The target is mitochondrial succinate dehydrogenase assembly factor 2 from Schizosaccharomyces pombe: EHTKGDLKRVNRSYETRDAMLARLKYQSRKRGILETDLLLSNFAKDQIDKYPVSLLREYDQLLDEPDWDILYWCSGEREAPEKWKSSQVFKELSKYCRSQRNHTLRMPELF

The starting binder is a nanobody of 121 residues: QVQLVETGGGLVQPGGSLRLSCTASGFSISRYNMHWVRQAPGKGLEWLSSISAFFGIISYADSVKGRFTISRDNAKNTLYLQMNSLQPDDTAVYFCARSDPRRGYSAIDYWGQGTQVTVSS

In silico complex, binder last:
Amino acid sequence: EHTKGDLKRVNRSYETRDAMLARLKYQSRKRGILETDLLLSNFAKDQIDKYPVSLLREYDQLLDEPDWDILYWCSGEREAPEKWKSSQVFKELSKYCRSQRNHTLRMPELF
Amino acid sequence: QVQLVETGGGLVQPGGSLRLSCTASGFSISRYNMHWVRQAPGKGLEWLSSISAFFGIISYADSVKGRFTISRDNAKNTLYLQMNSLQPDDTAVYFCARSDPRRGYSAIDYWGQGTQVTVSS
């Protein structure tokens, strides 16, 4: 309906924590690349429910990065920018991805 | 020169097991999504399993979950499919395939020639 870019920024001034959480879970499963669809959807399912708003906002920013960059940084094949090296959410995502190495994942159910 | 060569097919009785191998050359399997796909006589292609490029994340079709196991040995540049509890419906030519992890789903660019698996009493 609306593009996720500008309208997303306009609408966020009224976004509740529960709405943000739901949106982030949806966005985590709609990457379009096999590996990030599986990793991000399961990370969001498993780990972000109890994040305070500050960490949810940090995750929101991470999801704006290209999926290739996320994969290269999390795997350690490329050094992450300083912005992400100190990020709690990035550290937790990186740890999660490595913990899932060679494991089986499936797209989680919504809800 | 990208090449994928499947081996390990054959005739097996119902309930039996087979292990397929796919040896890759011309590229590193650790850099691509790798897949097993089969084609039963007179039918279309059926995706079975994948292992992803970066973290080796594994997925299965419901039809083979619990019976088939994908794995890879990056040092040998070889992909495997362990197939247990085989049934006549599993009779097919089995293909190893790769896809570019930078593109969307099902962007397979190279296939092997396939190996025949026949499950018959």
């Amino acid at each position: 309906e609306h593009t996720k870019g500008d309208l997303k920024r306009v609408n966020r001034s009224y976004e509740t924590r529960d709405a943000m959480l739901a949106r982030l879970k949806y966005q985590s499963r709609k990457r379009g690349i096999l590996e990030t669809d599986l990793l991000l959807s399961n990370f969001a399912k498993d780990q972000i429910d109890k994040y305070p708003v500050s960490l949810l906002r940090e995750y929101d920013q991470l999801l704006d990065e290209p999926d290739w960059d996320i994969l290269y940084w999390c795997s350690g094949e490329r050094e992450a920018p300083e912005k992400w090296k100190s990020s709690q959410v990035f550290k937790e995502l990186s740890k999660y991805c490595r913990s899932q190495r060679n494991h089986t994942l499936r797209m989680p159910e919504l809800f | 020169q990208v090449q994928l060569v499947e081996t390990g097919g054959g005739l097996v009785q119902p309930g039996g097991s087979l292990r397929l191998s796919c040896t890759a050359s011309g590229f590193s399997i650790s850099r691509y999504n790798m897949h097993w796909v089969r084609q039963a006589p007179g039918k279309g292609l059926e995706w079975l399993s994948s292992i992803s490029a970066f973290f080796g994340i594994i997925s299965y079709a419901d039809s083979v979950k619990g019976r088939f196991t994908i794995s890879r040995d990056n040092a040998k540049n070889t992909l495997y499919l362990q197939m247990n509890s085989l049934q006549p419906d599993d009779t097919a030519v089995y293909f190893c395939a790769r896809s570019d992890p930078r593109r969307g789903y099902s962007a397979i660019d190279y296939w092997g020639q396939g190996t025949q698996v026949t499950v018959s009493s």

The site combines helical target residues, including L34, E35, L39, W68, Y72 and C97, with loop residues such as E77 and the stretch from R101 to R106. The binder's CDR2 lies against both, while CDR3 meets the target around L34 and W68. Numbering is sequential along each chain and follows no antibody scheme.

All structures and outcomes here are computed predictions, untested by experiment. Each design is made from, and compared with, the best one so far, called the baseline.

The first design makes R31N in CDR1, where the arginine forms a salt bridge with target E77. With this substitution, the binder is predicted to grip the target about as tightly as before. N31 finds no lasting contact, which suggests that the bridge contributes little. The starting sequence remains the baseline.

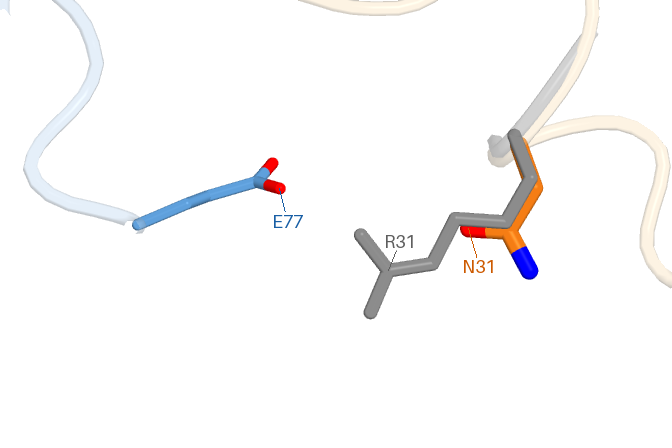
R31N beside target E77, with the old side chain in gray, the new one in orange and target residues in blue. Here and below, any dashes link polar atoms that lie close in one sampled model; some don't hold up in repeat predictions, and the text doesn't count them.

F55E changes a CDR2 residue whose ring sits among target L39, L71, C74, S75, C97, R98 and R101, and which makes backbone hydrogen bonds with E35 and N102. The substitution strongly disfavors predicted binding and is dropped. The binder can no longer be placed reliably, probably because burying a carboxylate in this largely nonpolar pocket is costly.

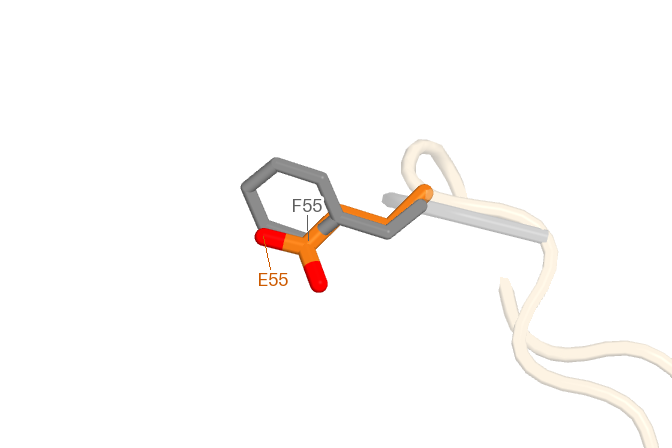
F55E, with the old binder laid onto the new pose and no target residue near enough to draw.

I58M alters a CDR2 residue that rests on target T104 and pairs its backbone with those of H103 and L105. The predicted effect on binding is slightly favorable. M58 keeps these contacts and also leans on H103, which may explain the small gain. Elsewhere, binder Y105 reaches target G32, and binder G56 loses its backbone bond to target N102. I58M enters the baseline.

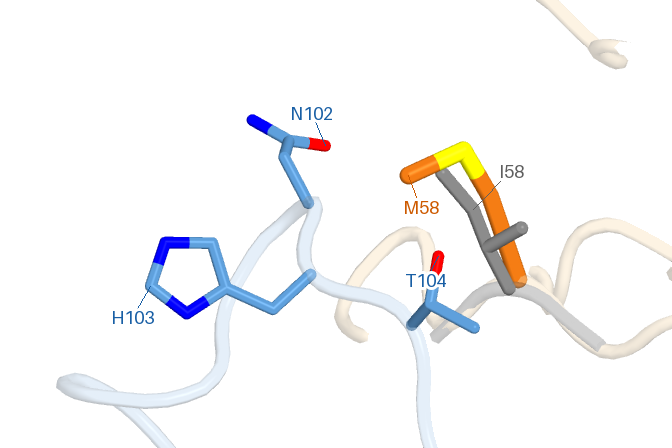
I58M alongside target N102, H103 and T104.

F55M puts a flexible side chain in place of the ring in the pocket around target L39 and C97. The binder is expected to hold on more loosely than the baseline does. M55 retains the backbone bonds but loses target L39, L71, C74 and R98, and neighboring binder F54 exchanges several contacts for one with target W68. Hydrophobicity alone seems insufficient without the shape to fill the pocket, and F55 stays.

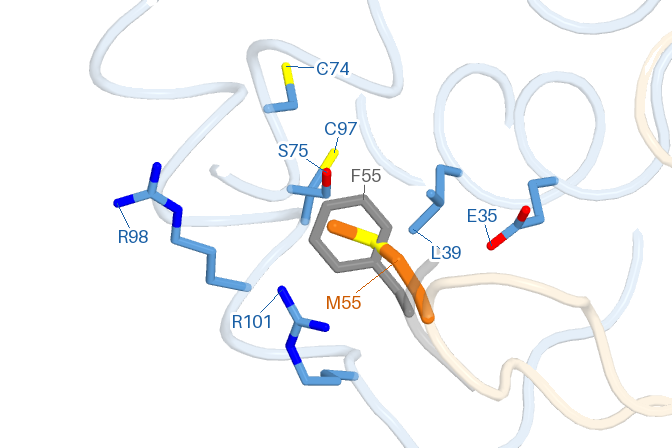
F55M among target E35, L39, C74, S75, C97, R98 and R101.

F55N replaces the same pocket-filling ring with a small amide. This weighs heavily against modelled binding and is discarded. No dependable pose emerges. Since asparagine is neutral, the pocket appears to reject polar side chains even when they carry no charge.

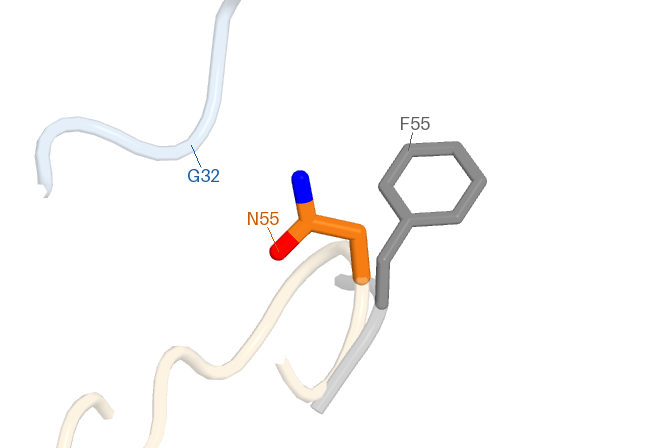
F55N near target G32, with the old binder laid onto the new pose.

I57Y changes a CDR2 residue nestled against target L38, L39, Q100 and L105. Its computed effect is severely detrimental, so I57 is retained. The complex is too uncertain for its contacts to be read, but a bulky ring with a hydroxyl plausibly cannot fit a space that suits isoleucine.

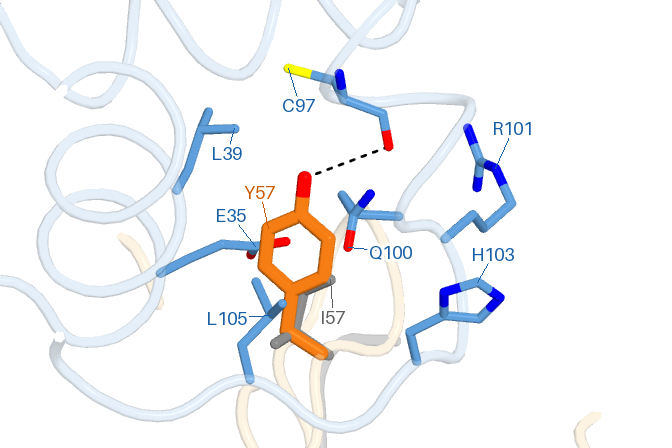
I57Y with target E35, L39, C97, Q100, R101, H103 and L105.

S52K replaces a CDR2 serine that touches target E35 and hydrogen bonds to it. The predicted grip is far looser than the baseline's, and S52 stays. Although lysine could in principle pair with glutamate, the binder finds no convincing placement. There is probably room here only for a short side chain.

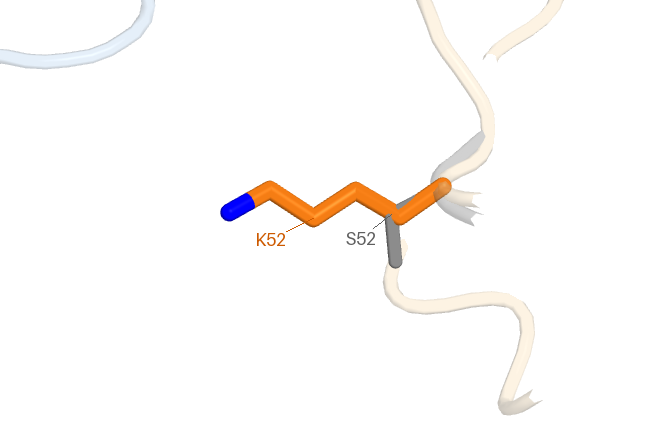
S52K, with the old binder overlaid on the new pose and no target residue within drawing range.

H35L+M58T changes a CDR1 histidine that grazes target L34, together with the methionine lying on target H103 and T104. The pair disfavors binding in the prediction and is not kept. L35 has no stable contact, while T58 preserves the backbone pairing but trades its packing for a hydrogen bond to T104. Binder Y105 also loses its contact with target G32 and its bond to D37. Lost packing may matter, but either substitution could be responsible.

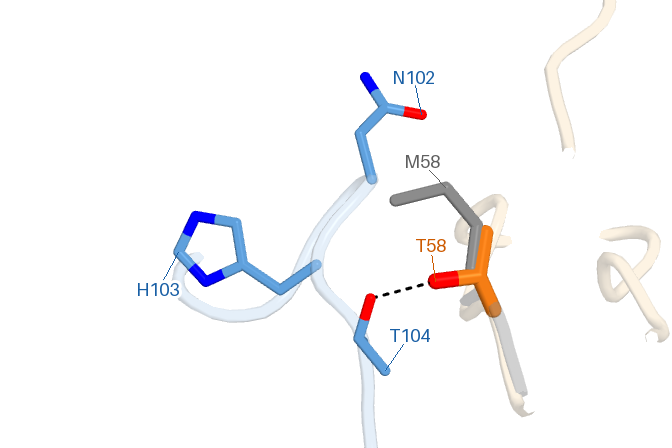
M58T, from H35L+M58T, beside target N102, H103 and T104.

M58L changes that methionine alone, again over target H103 and T104. The modelled effect is neutral. L58 keeps the backbone pairing and touches target N102, H103 and T104, so leucine seems to cover this loop about as well as methionine. The baseline keeps M58.

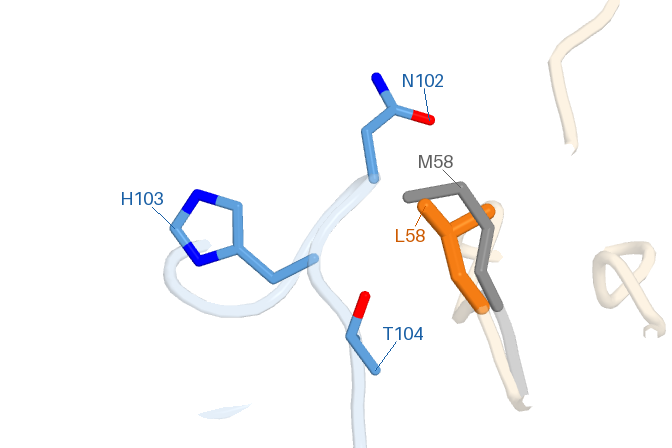
M58L next to target N102, H103 and T104.

A53R+S106R introduces two arginines into the binder. A53 in CDR2 only brushes target E35, and S106 in CDR3 has no persistent partner. Once both are replaced, the binder is predicted to grip more tightly than the baseline does. R53 makes a backbone hydrogen bond to target E35 and a salt bridge with E77, whereas binder R106 still has no partner and binder Y105 loses its bond to target D37. The new contacts make R53 the likelier contributor, though neither substitution is tested alone. Both are carried forward.

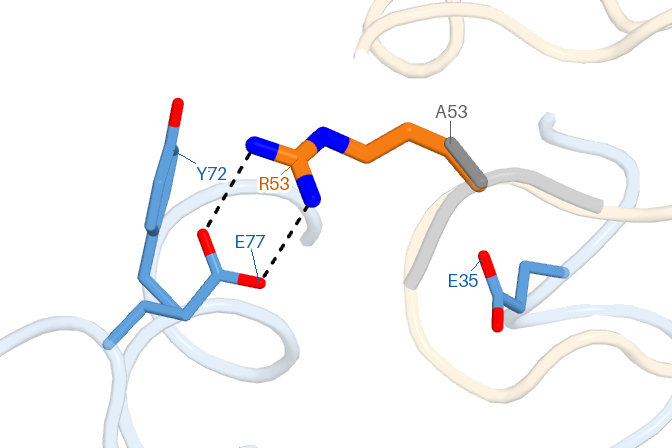
A53R, from A53R+S106R, with target E35, Y72 and E77.

F54E+R102Y spans two binder loops. F54 in CDR2 lies against target E35, L71, Y72 and E77, with backbone bonds to E35 and R101, and R102 in CDR3 rests on target W68. The combination strongly disfavors computed binding and is set aside. No trustworthy pose remains. Putting a negative charge between two target glutamates is a plausible cause, but the two substitutions cannot be separated here.

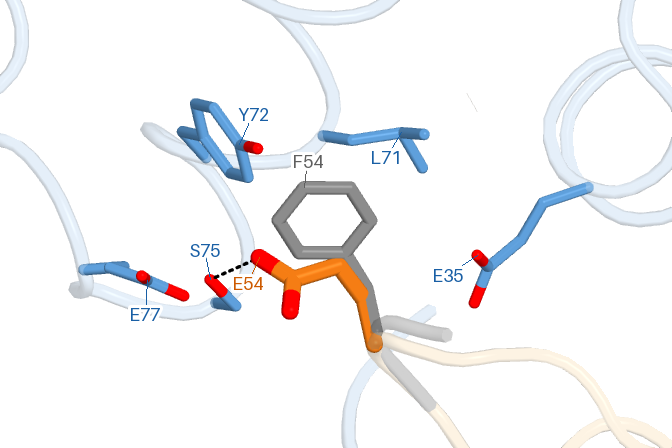
F54E, from F54E+R102Y, with target E35, L71, Y72, S75 and E77.

R102F changes only the arginine resting on target W68. The effect on predicted binding is favorable. F102 contacts both W68 and Y72, and a ring probably suits this aromatic patch better than a flexible, charged chain. Binder M58 also gains target N102 and binder Y105 recovers its bond to D37, while binder F55 loses L71. R102F joins the baseline.

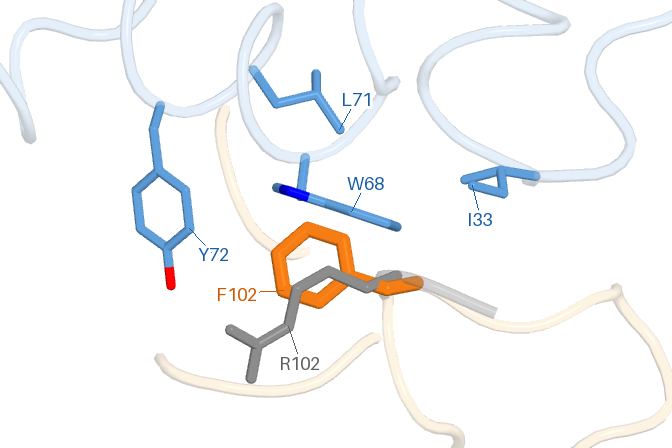
R102F with target I33, W68, L71 and Y72.

F55L returns to the ring that now touches target L39, C74, S75, C97, R98 and R101. The binder is expected to hold the target about as firmly as the baseline does, and F55 is kept. L55 maintains the backbone bonds and gives up C74 and R98, but unlike methionine it still reaches L39. Although the two are tested on different baselines, this suggests that the pocket needs a well-fitting hydrophobic group, which need not be aromatic.

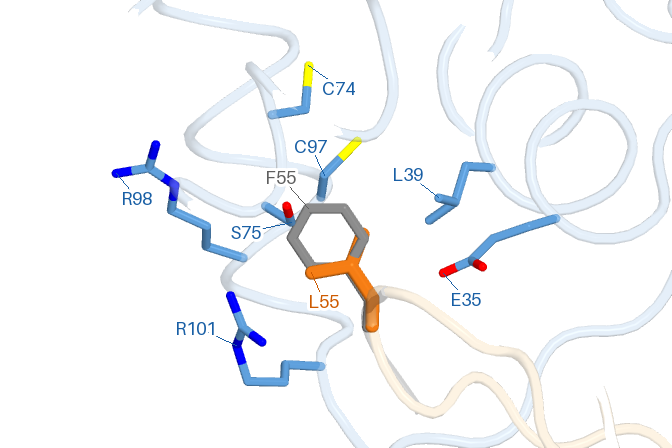
F55L among target E35, L39, C74, S75, C97, R98 and R101.

P101L+Y105H alters CDR3, where the proline skims target I33 and the tyrosine lies across target I33, L34 and D37, hydrogen bonding to D37. The pair works against modelled binding and is dropped. L101 remains at the edge of I33, and H105 makes only glancing contact with target G32 and L34. Losing the tyrosine's packing and bond is the likely cost, although removing proline may also loosen the loop.

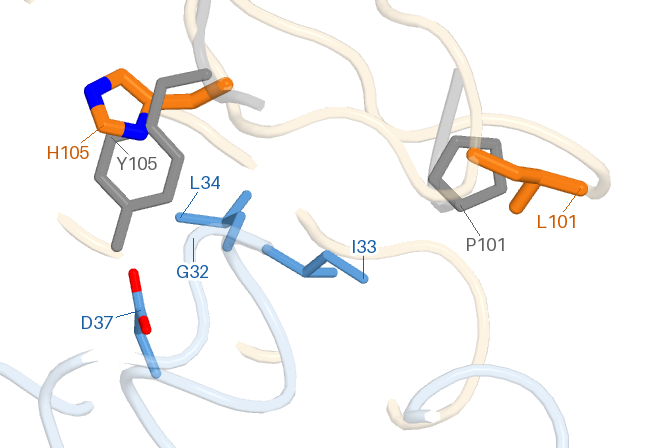
P101L+Y105H with target G32, I33, L34 and D37.

S52R+R53K replaces the serine bonded to target E35 and the arginine bridging to target E77. The predicted effect is highly detrimental, leaving the baseline unchanged. The binder has no well-defined position on the target. The resemblance to S52K points to crowding at position 52, and the effect of R53K itself remains unknown.

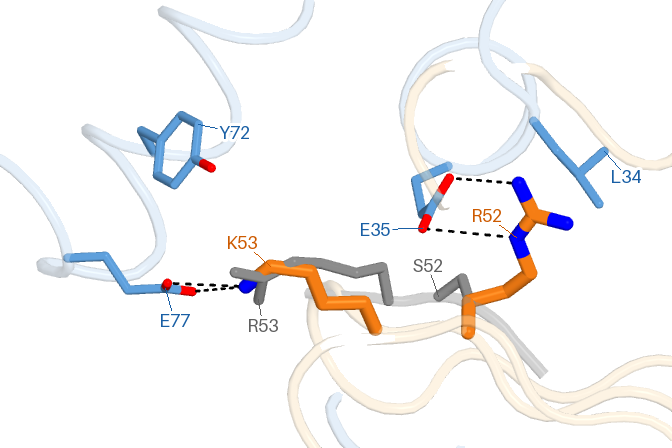
S52R+R53K with target L34, E35, Y72 and E77.

S50E changes a CDR2 serine in faint contact with target L34. The computed grip is looser than the baseline's, so S50 stays. E50 presses on L34, but binder N33 loses that residue, and binder F55 and I57 lose target R98 and L38 respectively. A larger, charged group beside leucine may disturb the surrounding fit, outweighing gains such as a hydrogen bond from binder S59 to the backbone of target L105.

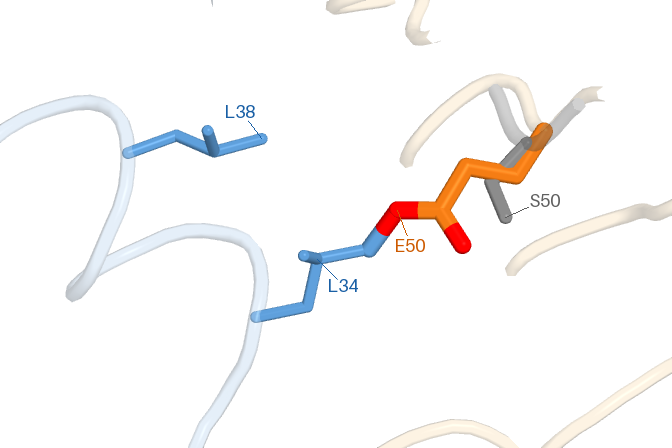
S50E beside target L34 and L38.

The best design overall is I58M+A53R+R102F+S106R, which has a confidently modelled interface and is predicted to bind far better than the start: QVQLVETGGGLVQPGGSLRLSCTASGFSISRYNMHWVRQAPGKGLEWLSSISRFFGIMSYADSVKGRFTISRDNAKNTLYLQMNSLQPDDTAVYFCARSDPFRGYRAIDYWGQGTQVTVSS

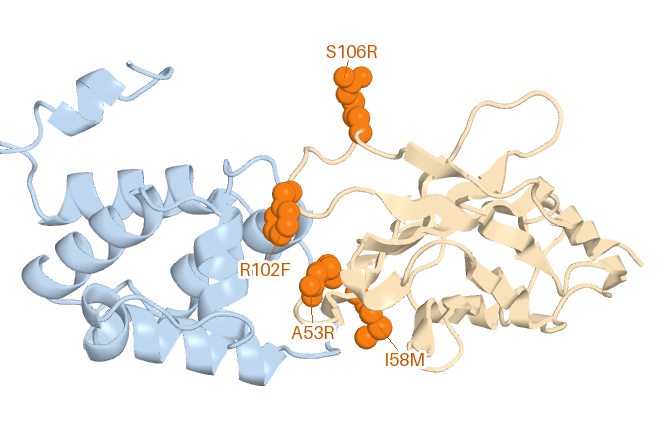
The whole final complex, with the target in pale blue, the binder in pale orange and the side chains that differ from the start as orange spheres.

For this target, the predictions favor a binder anchored by CDR2. They favor a small hydrogen-bonding serine at 52 facing target E35, phenylalanine or leucine at 55 in the pocket by target L39, and a compact hydrophobic isoleucine at 57. Position 58 pairs its backbone with the target loop, and methionine or leucine suits it. Phenylalanine at 54 and arginine at 53 near target E77 also appear useful, though the evidence comes from paired substitutions. In CDR3, the predictions favor phenylalanine at 102 against target W68 and Y72, and probably tyrosine at 105 against target I33, L34 and D37.

They disfavor polar residues or methionine at binder position 55, long basic side chains at 52, tyrosine at 57, and glutamate at 50 and probably at 54. A nearby opposite charge is not enough to justify a substitution, since the side chain apparently also needs room to fit.